A protein surface that mixes exposed hydrophobic side chains with charged ones poses a double problem: a binder must cover the nonpolar patches without stranding the charges beside them. The bacterial transcriptional regulator MraZ presented such a surface to a helical minibinder of 70 residues.

The target sequence was: MALFLSTTINKLDKKGRISLPANFRAVLNDKQAQSIVLFKSPVHECLEGFDPIFVEEISGRLDDGFDMFSTEQDDLATALFGEAVQLSLDETGRMVLPELLVSHAGLDGEAAFIGLGKKFQIWNPEKLQERRNSARSNVKSKGLTLPVQRERGGND

The starting binder sequence was: SSQYEAIKEVMRRLARRVKRAMRKNPELARPAIRYFFLVFEILSEFFGFDPDEFWDDIWDDDDDDDDDDA

Predicted complex (target, then binder):
Amino acid sequence: MALFLSTTINKLDKKGRISLPANFRAVLNDKQAQSIVLFKSPVHECLEGFDPIFVEEISGRLDDGFDMFSTEQDDLATALFGEAVQLSLDETGRMVLPELLVSHAGLDGEAAFIGLGKKFQIWNPEKLQERRNSARSNVKSKGLTLPVQRERGGND
Amino acid sequence: SSQYEAIKEVMRRLARRVKRAMRKNPELARPAIRYFFLVFEILSEFFGFDPDEFWDDIWDDDDDDDDDDA
Repeated sequence: MALFLSTTINKLDKKGRISLPANFRAVLNDKQAQSIVLFKSPVHECLEGFDPIFVEEISGRLDDGFDMFSTEQDDLATALFGEAVQLSLDETGRMVLPELLVSHAGLDGEAAFIGLGKKFQIWNPEKLQERRNSARSNVKSKGLTLPVQRERGGND
Repeated sequence: SSQYEAIKEVMRRLARRVKRAMRKNPELARPAIRYFFLVFEILSEFFGFDPDEFWDDIWDDDDDDDDDDA
């Protein structure tokens, strides 16, 4: 039921340590999970993130097609899970990002977590802003975008 | 990425097997189609592939009919 929502930027230290946003941790707690699963995005310079319960569900559904497609199942499992990492959270909700993931997403000092419902992503904040600017030109409503919606002088 | 290409290659193989089942054995076609779309939907959601672009890469591009039907 709980969903990954909203965008949070957290600091990333030189050892790759970073906090998972509190509202994302609440999603994990609702599922009684204490880790996340991260994948390198094949499409974007970002990381794809899931709770491990959802990943186990996906894996089980892929295995149900077994006999006719056993070779394809093995190749899919290798492609999907062979480079995935499962990261445990410490008592303060922090995790350590492996260097390969930090490098793939181009993270430096900060990382943006964007909730997408059943999954989330981790981005370099500048790259996420660039993606939002491109998408904003396509779905922009003058009254609905963040720059227009934040007219503080208009509410005086 | 090599992960992306590996996934596409598996999906092309699945597409070829679905097309073969549709031609040769209708009773195998239905379960093959069902599994293909299960995987397609998971991959689109899981990796964020553009469904239209991904579909064109795996379904239309593999139908060159070099299997000696001509």

All structures and effects described here came from computation, and none from experiment.

At the start, binder helix 1 ran past target Ala79, Leu76 and Phe69 and formed salt bridges with Glu72 and Asp75. Helix 2 covered target Ile58, Leu62 and Leu80, and the following loop reached Pro42 and Val43. Each set of binder mutations was made in the working design, meaning the best one found up to that point.

The first design was Leu14Val/Phe46Asn. Leu14, in helix 1, lay against target Phe69 and Glu72, and Phe46, in helix 2, against target Phe50 and Ile58. Applied to the starting binder, the pair was predicted to favor binding, and it became the working design. Val14 kept both neighbors. Asn46 kept its own, added target Phe54 and made a backbone hydrogen bond to Lys119. That bond may have helped, but the two mutations were not tested separately.

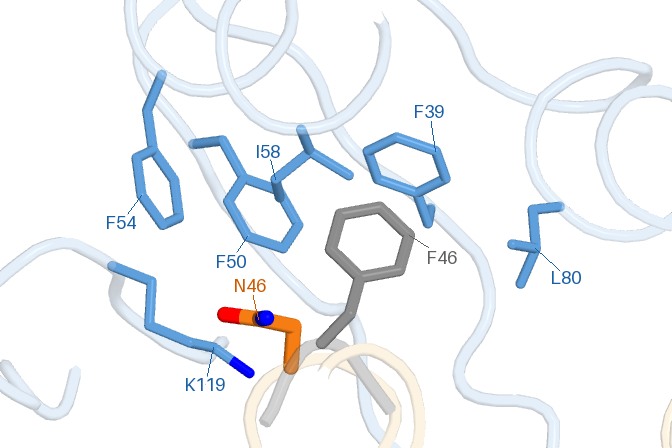
Phe46Asn beside target Phe50, Phe54, Ile58 and Lys119, with the old side chain gray, the new one orange and target residues blue. Dashes in these pictures mark polar contacts in a single prediction; the text follows the consensus of the predictions, so the two can differ.

Arg17Lys altered a helix 1 residue that touched target Met68 and Phe69, hydrogen-bonded to the Met68 backbone and formed a salt bridge with Glu72. The variant was computed to be affinity-enhancing and was carried forward. Lys17 kept both polar interactions and now also packed against Glu72, while binder Tyr35 regained a hydrogen bond to the target Leu62 backbone. The slimmer lysine probably fitted better while supplying the same charge.

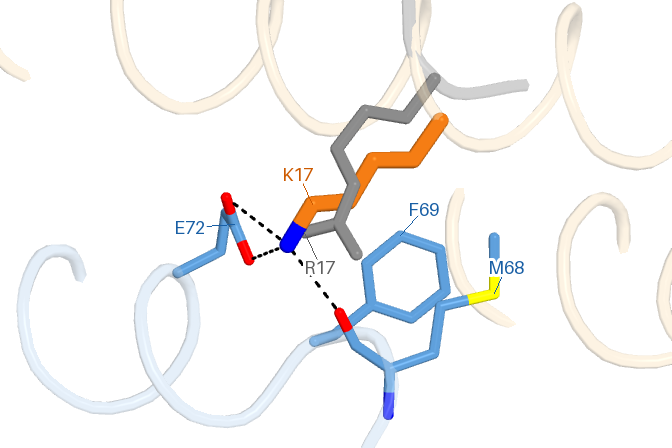
Arg17Lys with target Met68, Phe69 and Glu72.

Next came Val14Leu/Lys17Gln/Ala32Pro/Phe49Leu. Besides the two helix 1 positions beside target Phe69 and Glu72, it changed Ala32, against target Met68 and Phe69, and loop residue Phe49, against target Pro42 and Val43. In silico, affinity declined sharply relative to the working design. Gln17 had only a hydrogen bond to Glu72 in place of the salt bridge and lost the bond to Met68, while Leu49 hardly reached its partners. Proline, lacking an amide hydrogen, may also have strained helix 2.

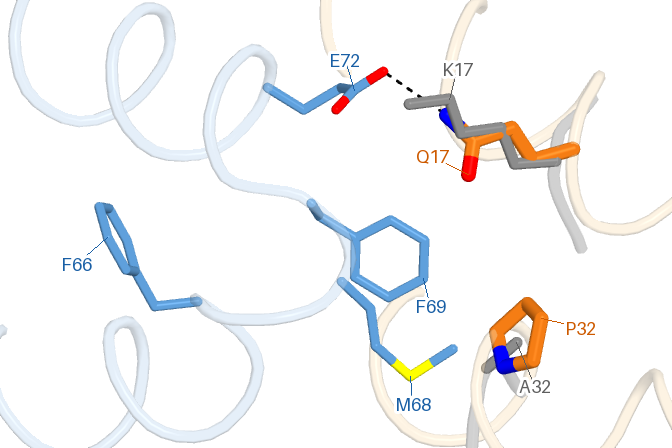
Lys17Gln and Ala32Pro with target Phe66, Met68, Phe69 and Glu72.

In Gln3Lys/Ile7Lys/Ala32Ile/Phe47Gln, the original Gln3 touched target Pro42 and hydrogen-bonded to the Ala79 backbone. Ile7 and Phe47 both met target Pro42 and Leu80, and Ala32 sat against Met68 and Phe69. The model expected binding to fall steeply and could not place the binder reliably. Putting polar groups at two positions on the hydrophobic patch was a plausible cause.

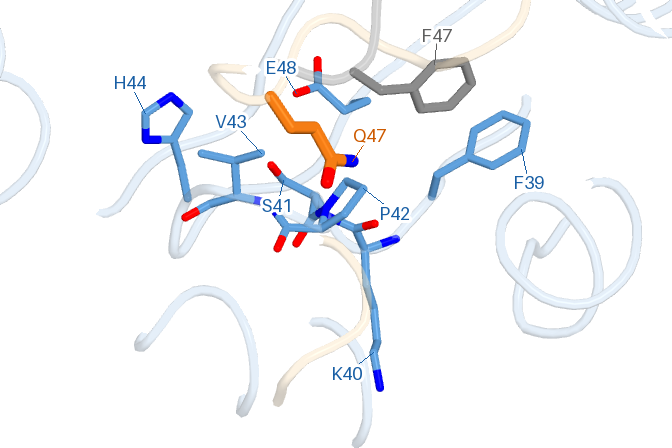
Phe47Gln, laid onto the earlier design's pose, near target Phe39, Pro42 and Val43.

Gln3Leu/Val14Ile replaced the same hydrogen-bonding glutamine and the valine against target Phe69 and Glu72. With these mutations, the modelled interaction was preserved, and the working design stayed unchanged. Leu3 packed against Pro42 and Ala79, and Ile14 kept the valine's contacts. Nonpolar contact apparently could stand in for the hydrogen bond.

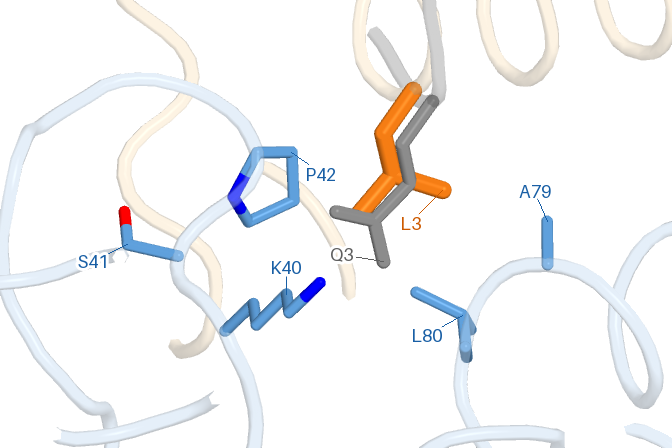
Gln3Leu with target Lys40, Pro42, Ala79 and Leu80.

Arg13Ser/Val14His changed Arg13, which formed salt bridges with target Glu72 and Asp75, together with the adjacent valine. The pair was predicted to disfavor binding strongly. Ser13 offered only a hydrogen bond and packing to Glu72, while His14 still touched Phe69 and Glu72. The loss of both salt bridges, or a polar ring against Phe69, could have been responsible.

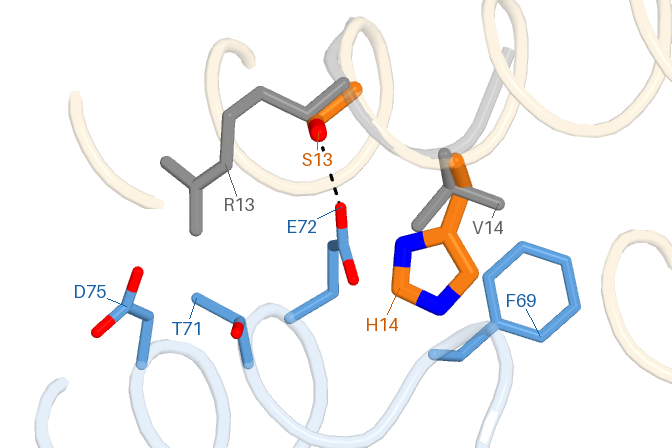
Arg13Ser and Val14His with target Phe69, Thr71, Glu72 and Asp75.

Arg13Tyr/Leu38Met replaced that arginine again, along with helix 2 residue Leu38, which rested on target Arg61. This variant was computed to be affinity-lowering. Met38 retained its contact, but Tyr13 merely lay against Glu72. As with serine, a neutral side chain could not form salt bridges, which suggested that the charge mattered.

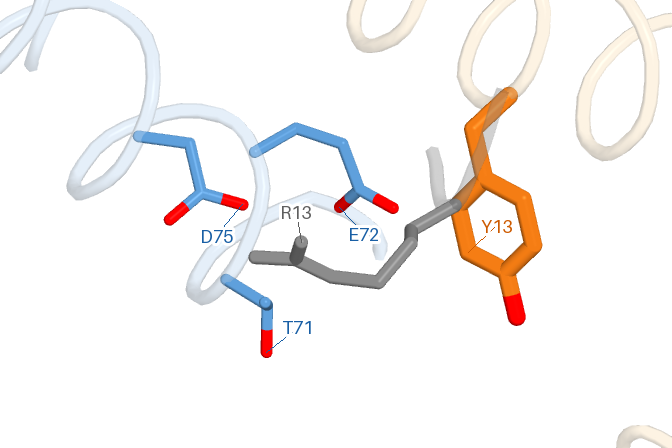
Arg13Tyr with target Thr71, Glu72 and Asp75.

Val14Met changed only the residue against target Phe69 and Glu72. Its calculated affinity was on par with the working design, and it was not adopted. Methionine touched the same two residues, so the position seemed to have room for a longer, flexible nonpolar chain without rewarding it.

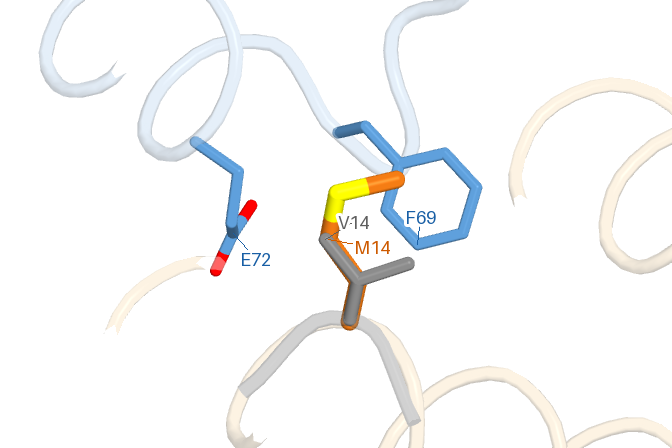
Val14Met with target Phe69 and Glu72.

Tyr4Arg/Val14Tyr/Val39Ile/Ile42Asn combined another change at position 14 with three elsewhere. Tyr4 had covered target Pro42 and Val43, Val39 had met Leu62 and Leu76, and Ile42 had met Arg61 and Leu62. The model expected binding to fall. Tyr14 kept the valine's partners, but Arg4 only grazed Pro42, and Ile39 and Asn42 each retained just Leu62. Thinner hydrophobic packing was the likely cost.

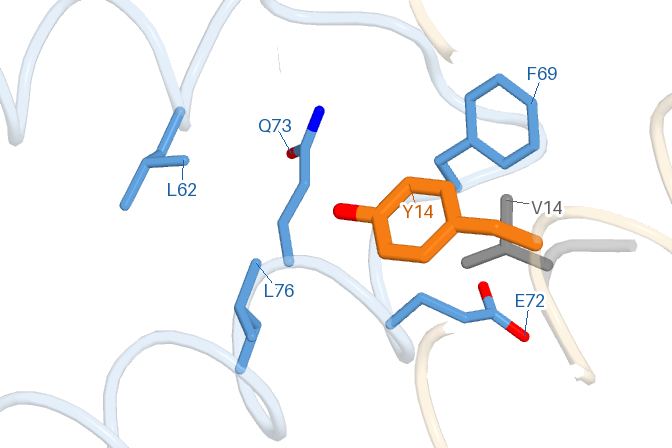
Val14Tyr with target Leu62, Phe69, Glu72, Gln73 and Leu76.

Pro31Ala/Asn46Arg altered two helix 2 residues: Pro31 touched target Phe66, and Asn46 touched target Phe50 and Ile58 and bonded to Lys119. Once these mutations were made, the predicted interaction was undermined. Ala31 still met Phe66. Arg46 kept the backbone bond but exchanged its packing partners for Phe54 and came close to target Arg61 and Lys118, whose like charges probably repelled it.

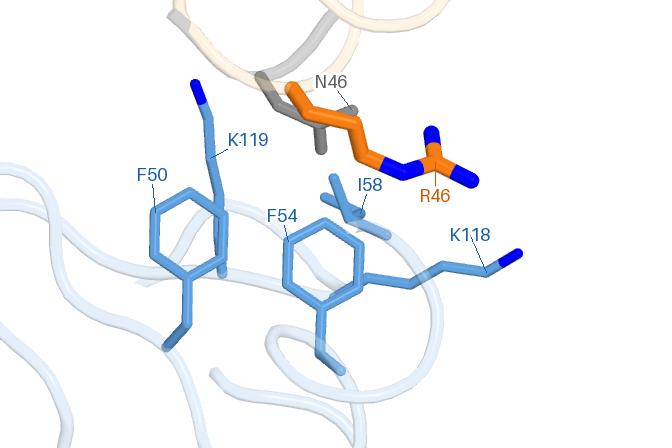
Asn46Arg with target Phe50, Phe54, Ile58, Lys118 and Lys119.

In Gln3Ile/Val10Ile/Val14Met/Pro31Arg, Val10 had been in contact with target Glu72, Asp75 and Leu76. Gln3 had met target Pro42 and Ala79, Val14 Phe69 and Glu72, and Pro31 Phe66. Together the mutations were predicted to favor binding, and this became the working design. Ile3 packed against Lys40 and Pro42, the other three kept their partners, and binder Leu28 gained contact with target Phe66 and Met68. Since Val14Met alone had been neutral, the benefit probably involved the others, perhaps through fuller packing or removal of a helical proline.

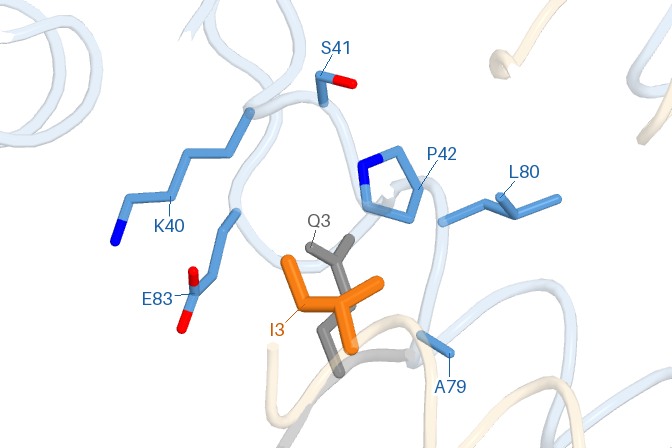
Gln3Ile with target Lys40, Pro42, Ala79, Leu80 and Glu83.

Met14Arg/Lys17Tyr/Arg31Leu/Gly48Leu changed both residues beside target Phe69 and Glu72, the arginine on target Phe66, and a loop glycine just within reach of target Val43, His44 and Glu48. The variant was computed to be strongly affinity-lowering, and no dependable binding mode emerged. Tyrosine could not reproduce the salt bridge of Lys17, although any of the four mutations might have contributed.

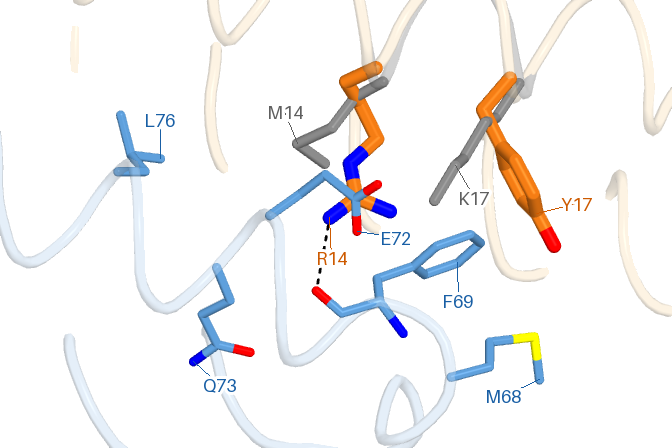
Lys17Tyr and Met14Arg with target Met68, Phe69, Glu72, Gln73 and Leu76.

Arg12Thr/Arg31Lys replaced Arg12, which had no consistent target contact, and Arg31, which lay against target Phe66. In silico, affinity matched that of the working design, which was retained. Thr12 remained uninvolved, and Lys31 still met Phe66, presumably through the methylene groups that both basic side chains possess.

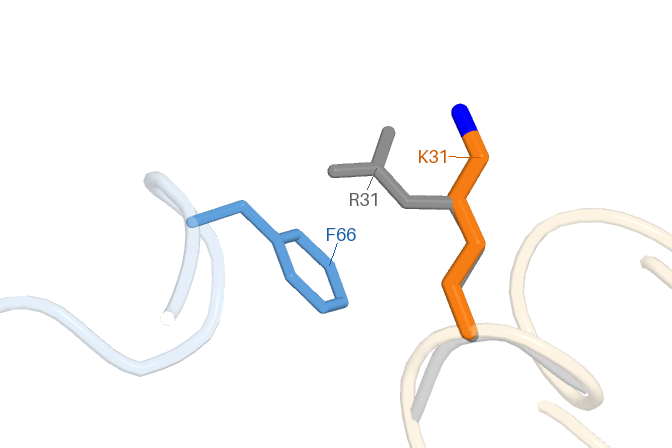
Arg31Lys with target Phe66.

Lys17Glu/Arg31Gln/Leu43Gln/Asp52Glu altered the lysine paired with target Glu72, the arginine on target Phe66, and Leu43, which covered target Leu80. Asp52, in helix 3, made no lasting contact. The model expected a large fall in binding and left the binder's position uncertain. In the earlier arrangement, Glu17 would have faced another carboxylate and Gln43 a hydrophobic surface, both probably unfavorable.

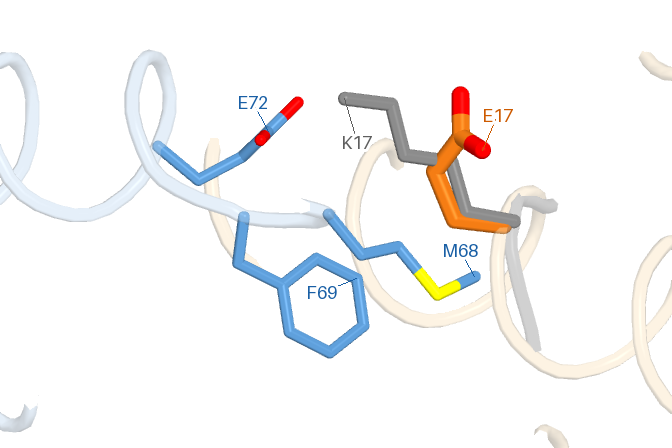
Lys17Glu, laid onto the earlier design's pose, with target Met68, Phe69 and Glu72.

In Ile10Ala/Gly48Ser, the isoleucine had spanned target Glu72, Asp75 and Leu76, whereas the glycine had scarcely touched the target. The modelled interaction was preserved, and the mutations were not kept. Ala10 reached only Leu76, while Ser48 packed against target Val43 and hydrogen-bonded to Glu48 and Gln121. A loss in the helix may have offset a gain in the loop.

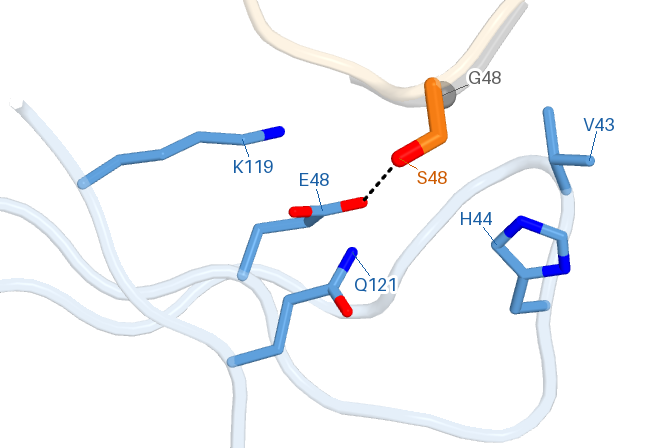
Gly48Ser with target Val43, His44, Glu48, Lys119 and Gln121.

Ile3Val/Arg13Lys/Lys17Leu/Phe47Asn changed Ile3, against target Lys40 and Pro42, both basic residues paired with target Glu72, and Phe47, which lay among target Phe39, Pro42, Phe50 and Leu80. The set was predicted to disfavor binding strongly, and gave no trustworthy complex. The first two mutations were conservative, so suspicion fell on the lost charge at 17 and the lost ring at 47.

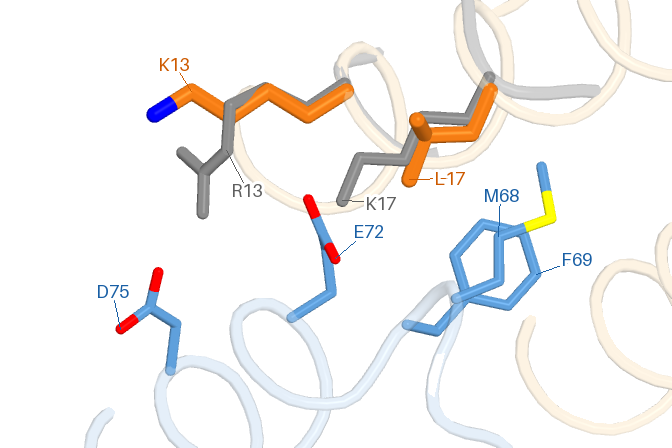
Lys17Leu and Arg13Lys, laid onto the earlier design's pose, with target Met68, Phe69, Glu72 and Asp75.

Ala6Glu changed a helix 1 residue without a regular target contact. The variant was computed to be affinity-preserving and was set aside. Glu6 only brushed target Ala79, so its charge probably remained in solvent.

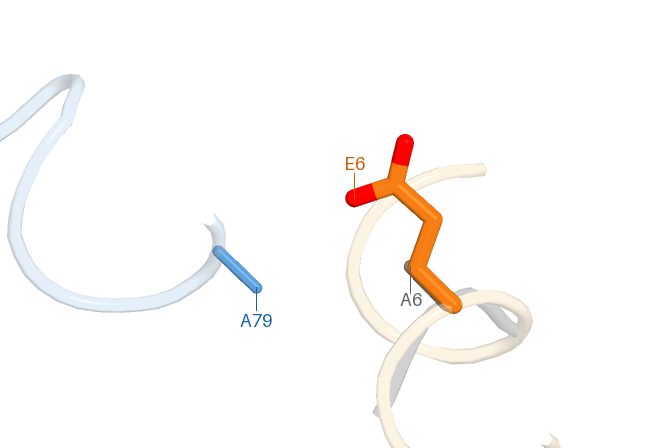
Ala6Glu with target Ala79.

Ala21Val/Phe49Met replaced an alanine marginally touching target Met68 and the phenylalanine on target Pro42 and Val43. Calculated affinity was level with the working design, which again stood. Val21 now packed against Met68, whereas Met49 retained only Pro42, and the two effects may have cancelled.

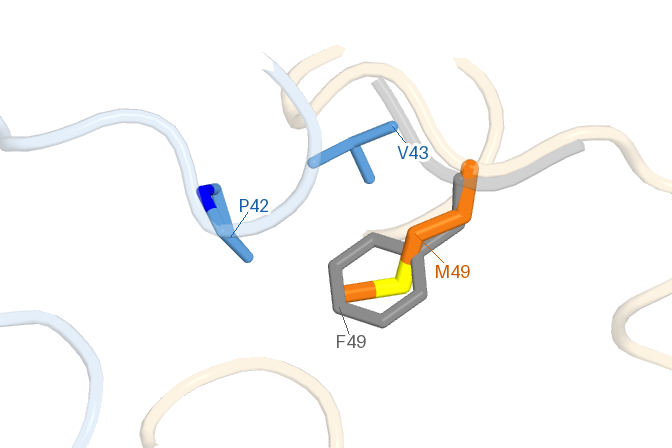
Phe49Met with target Pro42 and Val43.

The best design overall therefore differed from the start by Gln3Ile/Val10Ile/Leu14Met/Arg17Lys/Pro31Arg/Phe46Asn. It was predicted to bind far better than the starting binder, with a confidently modelled interface.

Its sequence was: SSIYEAIKEIMRRMARKVKRAMRKNPELARRAIRYFFLVFEILSENFGFDPDEFWDDIWDDDDDDDDDDA

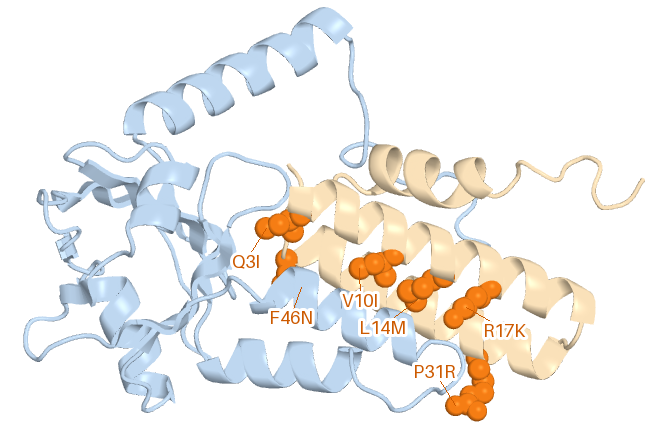
The final complex, with the target pale blue, the binder pale orange and the side chains that differ from the start as orange spheres.

The predictions favored positive charge at binder positions 13 and 17, facing target Glu72 and Asp75, with lysine preferred to arginine at 17 in a direct comparison. Every design that removed either charge fared worse, though always with other mutations present. Between them, position 14 accepted leucine, valine, isoleucine or methionine against target Phe69.

The predictions also favored a continuous nonpolar face: binder Ile3, Tyr4, Ile7, Leu43, Phe47 and Phe49 over the target region around Pro42 and Leu80, and Ile10, Tyr35, Val39 and Ile42 along target Leu76 and Leu62. Small Ala32 suited target Met68 and Phe69, neutral Asn46 was accommodated beside target Phe50 and Lys119, and positions 6, 12 and 31 appeared permissive. On the evidence of combined mutations, the features to avoid were polar replacements at 7, 42, 43 and 47, acid at 17, proline at 32, and positive charge at 46 near target Arg61 and Lys118.